Designing a minibinder against a bacterial dUTPase

How do you bind a surface where nonpolar side chains, charged groups and exposed backbone lie side by side? Covering the nonpolar parts releases water favorably, but any polar group buried along with them needs a new partner. That is the problem posed by a patch of strands and loops on bacterial deoxyuridine 5'-triphosphate nucleotidohydrolase, or dUTPase.

The target sequence: MNADKIMIELKIKLLDESLAMPRYQHEGDAGLDLPSRIDFTLEPGERATIPTGIAVAIPRGYAGFVLIRSGLAARHGISCVNSPGLIDADYRGEIAVIMINTDKREPLHIHRGDRIAQLVIQKVEEATLLRVKELDETARGEGGFGSTGRAS

The starting minibinder, 72 residues long: MTEEEKRARFNALMIEHNRLDNLLERLAGGDFQPPTSPGVDFQPPPFDPKTPEERAAYAEYKEVLRQLAALN

Computed backbone of the complex, before any changes:
């Protein structure tokens, strides 16, 4: 039995039509690549807002998460200030990446079209809140184990 | 305006936007709070400038945002 993939339709508006349409790079990738709309030099310790030229219409029941690409983090010490960046289903504005260069010495030279981040679309739930005075105790909190016995 | 001229102007305005964000944070510290969401809506965050330098920088910041909105 194949585990079902749920495919959603994601409408994308290109605010900068001279940039390539974003895509998933490999089959099964969780994230859609986001480009830089601009050339920008991000100095050590600096943060900057980098526009992507992309707006999306995320379906209700889902949210978008903007994450820095792992290669930028690992090799260049780049992060998102608001990581992960959350995009609500009703947001229609341009997606931007709030980047910070945590390297102490080297600037990052961003070129227009560089893949700087990724957008992950994920199903989300809205909880109904129930105020209580106490939370239930659980067997796990006192050292109990689940039926499968998974240990770290 | 050609597409290339529009791109160049947008790029230059974004560089200015990022410079003014940094300047306002330096001048006002925590009183100036940049947006926390991963988007650009070209609306300035609420801010009450206290010094002539803050007022001048914030006025310039609002004008840059206005011009960015007109291009987008």
């Amino acid at each position: 039995m194949n585990a079902d993939k749920i495919m959603i339709e994601l409408k994308i508006k290109l605010l900068d039509e001279s940039l390539a349409m974003p895509r998933y790079q490999h089959e099964g990738d969780a994230g859609l690549d986001l480009p830089s709309r601009i050339d920008f030099t991000l100095e050590p310790g600096e943060r900057a807002t980098i526009p992507t030229g992309i707006a999306v219409a995320i379906p209700r029941g889902y949210a978008g998460f903007v994450l820095i690409r792992s290669g930028l983090a690992a090799r260049h010490g780049i992060s998102c200030v608001n990581s992960p960046g959350l995009i609500d289903a009703d947001y229609r504005g341009e997606i931007a990446v709030i980047m910070i260069n945590t390297d102490k010495r080297e600037p990052l030279h961003i070129h227009r079209g560089d893949r700087i981040a990724q957008l992950v679309i994920q199903k989300v739930e809205e909880a109904t809140l129930l105020r209580v005075k106490e939370l239930d105790e659980t067997a796990r909190g006192e050292g109990g184990f689940g039926s499968t016995g998974r240990a770290s | 305006m050609t597409e290339e001229e529009k791109r160049a102007r947008f790029n230059a305005l974004m560089i200015e936007h990022n410079r003014l964000d940094n300047l306002l944070e330096r001048l006002a510290g925590g009183d100036f709070q940049p947006p926390t969401s991963p988007g650009v809506d070209f609306q300035p965050p609420p801010f009450d400038p206290k010094t002539p330098e803050e007022r001048a920088a914030y006025a310039e910041y609002k004008e840059v945002l206005r011009q960015l909105a007109a291009l987008n």

All structures and substitution effects described here come from computation, with nothing measured. The binder meets the target mainly through its first helix and the loop that follows. Each step alters the parent, meaning the best design so far, and substitutions always refer to the binder.

We begin with P38A/N72D, whose predicted grip on the target neither tightens nor loosens appreciably. In the binder's loop, Pro38 rests against target Val66, Gly85 and Leu86 and shares a backbone hydrogen bond with Ala96, whereas alanine only grazes this patch. Binder position 72 gives up its hydrogen bonds to target Arg37 and Glu94, and binder Val40 stops packing against Glu94. The contacts do not explain why these losses cost so little. The parent stays.

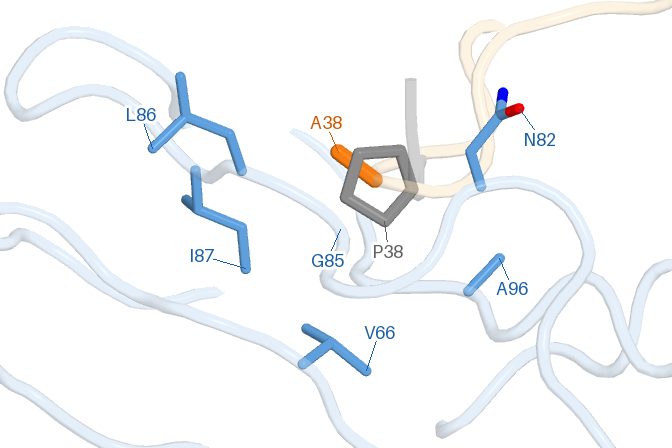
P38A near target Val66, Gly85, Leu86 and Ala96, with the old side chain gray, the new one orange and target residues blue. Throughout, dashed lines are the polar contacts of just the one model drawn; the text counts only contacts that most of the models share.

R7D/P38F is predicted to weaken binding and is set aside. On the first helix, Asp7 turns a like-charge encounter with target Arg112 into a salt bridge, but sits near the target's negative Asp16. Binder Phe38 keeps the backbone bond while trading target Val66 and Leu86 for Ile87. Either the new repulsion or the bulky ring could be responsible.

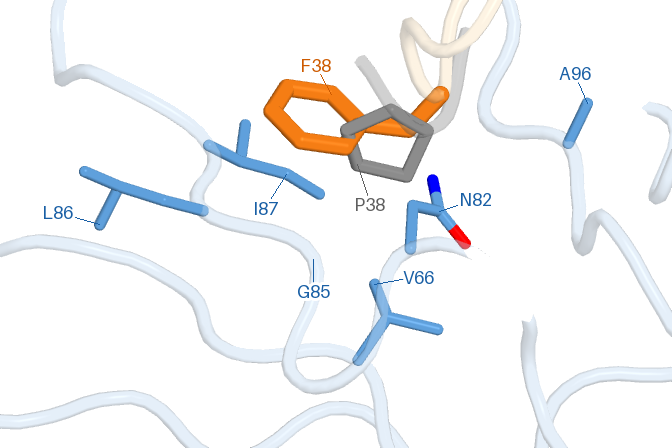
P38F beside target Val66, Gly85, Leu86, Ile87 and Ala96.

Comparing F10M/N22Q with the parent for predicted binding gives the parent a large advantage. Binder Phe10 lies against target Arg37, Ile38 and Pro51, while Asn22, farther along the same helix, only brushes target Glu46. The variant cannot be placed reliably on the target. Losing the flat aromatic ring is a plausible cause, though the two substitutions are not separated.

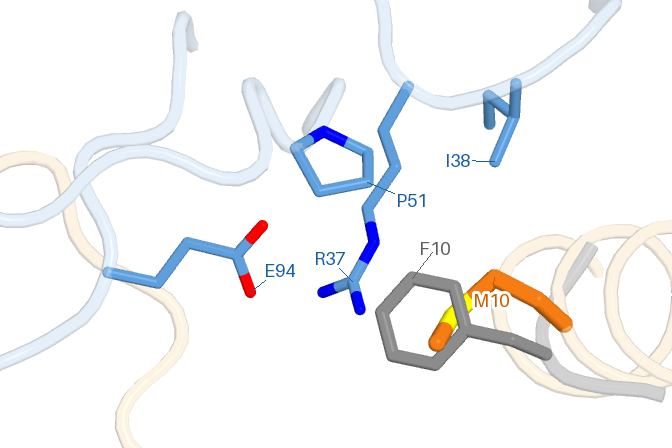
F10M with target Arg37, Ile38 and Pro51.

Here N11F/I15T sharply lowers computed binding. In the parent's helix, Asn11 touches target Ile38 and hydrogen bonds to the backbone of Asp39, and binder Ile15 covers target Phe40. No dependable complex emerges for the variant, so we can only infer the cause: phenylalanine cannot supply that hydrogen bond, and threonine offers less nonpolar surface.

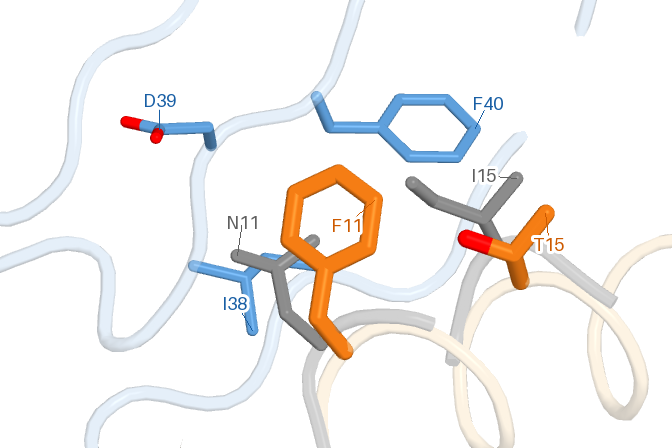
N11F/I15T opposite target Ile38, Asp39 and Phe40.

The modelled grip of the S37Y/V40I variant tightens. Binder Ser37 hardly reaches target Asn82 and Ile98, but tyrosine at this loop position leans on target Tyr91 and hydrogen bonds to the backbone of Asp88. Binder Ile40 preserves valine's packing on target Glu94 and Ala96 and its backbone bonds to Tyr91 and Glu94. The new contacts suggest a role for tyrosine, although neither substitution is tested alone. Both enter the parent.

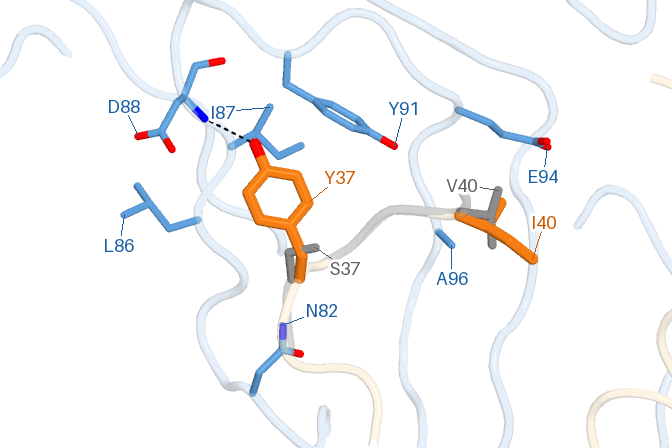
S37Y/V40I among target Asp88, Tyr91, Glu94 and Ala96.

F10W/N18G greatly weakens predicted binding, leaving the binder's position uncertain. Tryptophan may be too large for the space that binder Phe10 fills. Glycine removes the contacts of binder Asn18 with target Phe40, Ala48 and Thr49, including a hydrogen bond to the Thr49 backbone, and it also tends to destabilize helices. Neither is kept.

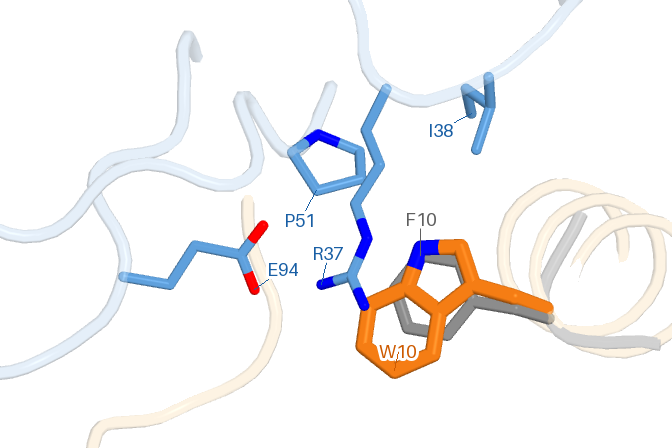
F10W, laid onto the parent's pose, near target Arg37, Ile38 and Pro51.

For P38M versus the parent, expected binding favors the parent. Methionine touches target Val66, Asn82, Gly85 and Val97, but the backbone bond to Ala96 disappears, as does the bond from binder Tyr37 to target Asp88. Proline's ring restricts the backbone, so it may hold the loop in a shape that suits its neighbor too.

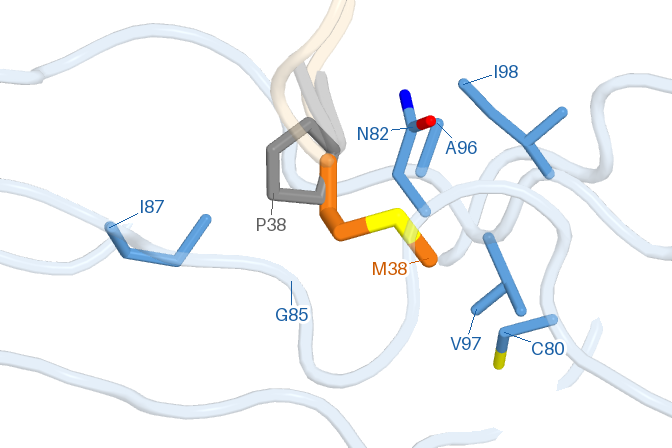
P38M with target Asn82, Gly85, Ala96 and Val97.

Here I15V keeps predicted binding about steady. Valine is one carbon smaller than isoleucine but still branched and nonpolar, and it still meets target Phe40, which seems to suffice. The parent retains Ile15.

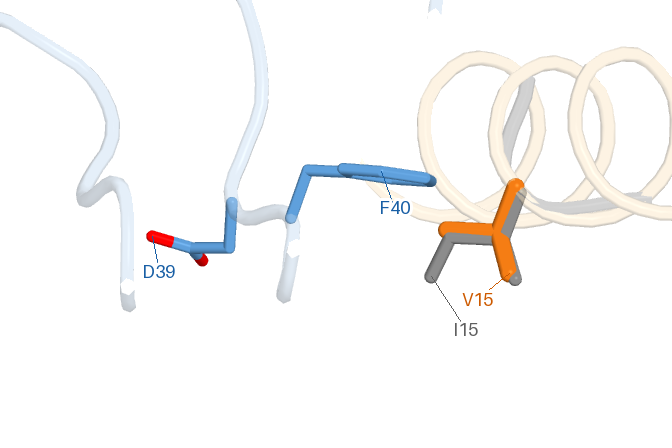
I15V beside target Asp39 and Phe40.

The computed grip of the D21E variant tightens. On the first helix, aspartate skims target Arg47, and the longer glutamate skims Thr49 instead. Such faint contacts do not explain the gain, though glutamate's greater preference for helices might contribute. Glu21 is carried forward.

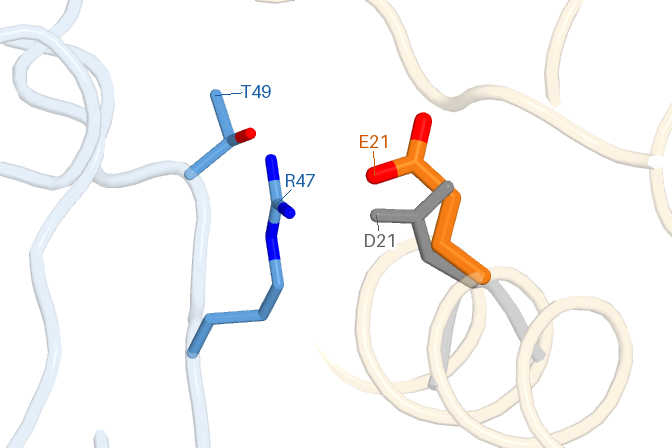
D21E near target Arg47 and Thr49.

E25I/A56R leaves modelled binding essentially unchanged. Binder Glu25, on the first helix, forms a salt bridge with target Arg47, and isoleucine replaces it with packing against the same residue. Position 56, on the binder's second helix, has no lasting target contact before or after. One interaction may simply compensate for the other, and the parent stays.

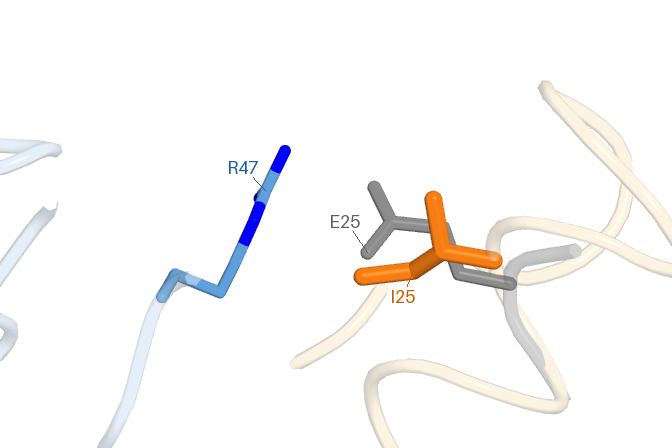
E25I next to target Arg47.

I15V, now compared with the parent that carries Glu21, gives roughly a tie in predicted binding and is not adopted. Contact with target Phe40 persists. The salt bridge from binder Glu25 to target Arg47 drops out of this model, which suggests that it contributes little.

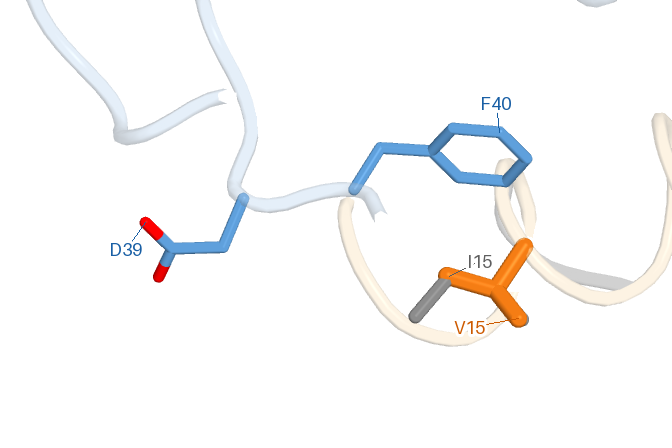
I15V with target Asp39 and Phe40.

Here Y37H/P38V lowers expected binding by a wide margin. Binder His37 loses tyrosine's hold on target Asp88 and Tyr91, making only glancing contact with Asn82 and Ile98. Binder Val38 keeps the backbone bond to target Ala96 and touches Val66, Gly85 and Ile87. Histidine's shorter reach and the loss of proline's rigidity may both matter.

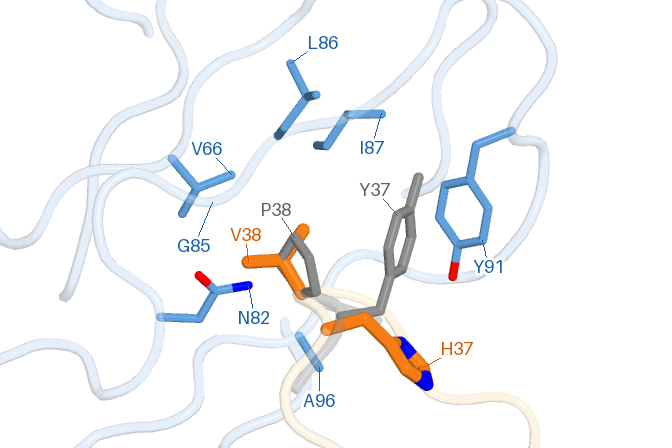
Y37H/P38V among target Val66, Asn82, Gly85, Tyr91 and Ala96.

The predicted grip of the E25K/P34Y variant loosens greatly. Lysine forfeits the salt bridge to target Arg47, whose charge may repel it, while tyrosine at loop position 34 rests on Arg47 as proline does. Farther along the binder's loop, Thr36 and Tyr37 lose their hydrogen bonds to target Asn82 and Asp88, respectively. The disturbance appears to spread, but we cannot assign it to either substitution.

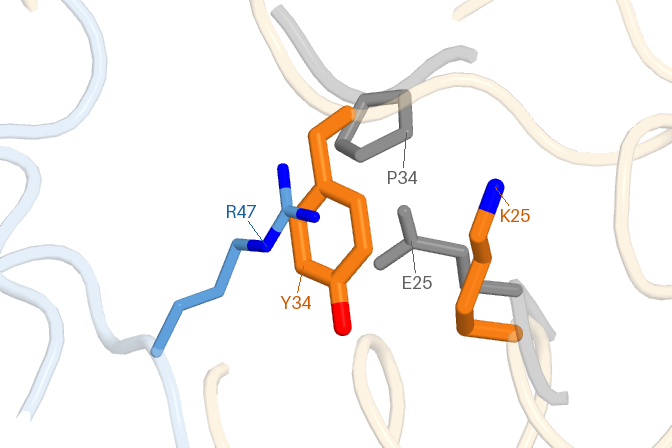
E25K/P34Y around target Arg47.

E25I/A69K is predicted to strengthen binding and becomes the parent. Binder Ile25 again exchanges the salt bridge for packing on target Arg47, which is chemically reasonable because arginine carries its charge on a hydrocarbon stem. Position 69, on the binder's second helix, makes no persistent target contact as alanine or lysine. Since E25I/A56R only ties, the accompanying substitution seems to matter, in a way the contacts do not reveal.

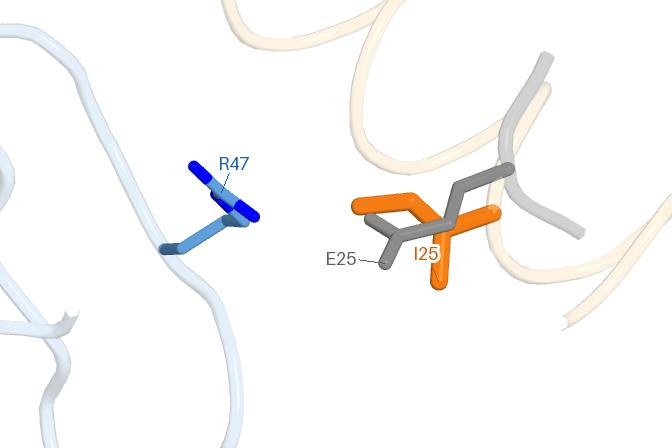
E25I beside target Arg47.

Setting M14L/I40K against the parent, computed binding strongly favors the parent. There, Met14 spans target Ile38, Thr49 and Pro51, and binder Ile40 now lies against target Pro51 and Glu94. The variant has no trustworthy bound arrangement. Branched leucine may fit less well than flexible methionine, or lysine may bring charge too close to nonpolar surface.

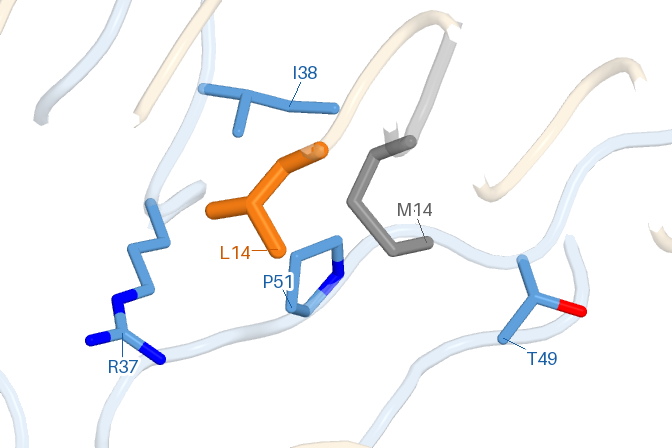
M14L with target Ile38, Thr49 and Pro51.

Here I25D/P34K lowers predicted binding, so the parent stands. Binder Asp25 loses the packing on target Arg47 without forming a salt bridge, perhaps because it is too short, and binder Lys34 puts a positive charge near that arginine. Binder Asn22 and Ile40 also stop packing against target Glu46 and Glu94, respectively. Either substitution could contribute.

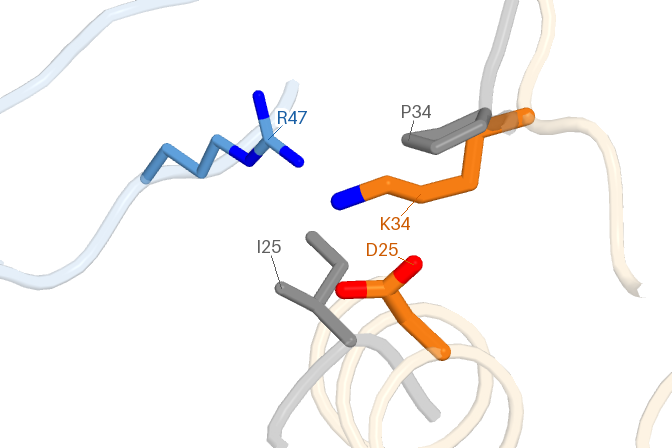
I25D/P34K around target Arg47.

The best design overall carries D21E/E25I/S37Y/V40I/A69K. Its interface is modelled with confidence, and it is predicted to bind far better than the starting design.

Its sequence: MTEEEKRARFNALMIEHNRLENLLIRLAGGDFQPPTYPGIDFQPPPFDPKTPEERAAYAEYKEVLRQLKALN

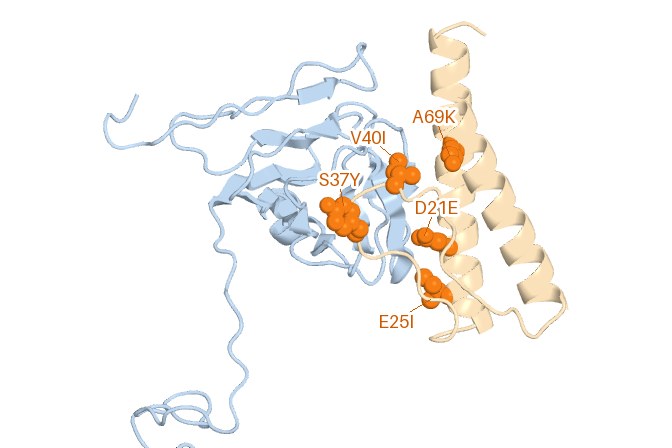
The whole final complex, with the target pale blue, the binder pale orange and side chains that differ from the start as orange spheres.

What does this target want? Along the binder's first helix, the predictions favor Phe10 and Met14 over target Ile38 and Pro51, and isoleucine or valine at position 15 against target Phe40. Interspersed with these, binder Asn11, Asn18 and Asn22 hydrogen bond to exposed target backbone. Glutamate is preferred to aspartate at binder position 21. Target Arg47 accepts either isoleucine or glutamate at binder position 25, and in the best design binder Arg26 pairs with target Glu46.

In the binder's loop, the predictions favor Tyr37 reaching target Asp88 and Tyr91, Pro38 with its backbone bond to target Ala96, and a branched nonpolar residue at position 40. They disfavor methionine at 38. With less certainty, because these substitutions come in pairs, they also warn against phenylalanine or valine at 38, replacing Phe10 or Met14, removing the asparagines at 11 and 18, and placing lysine at 40 or near target Arg47.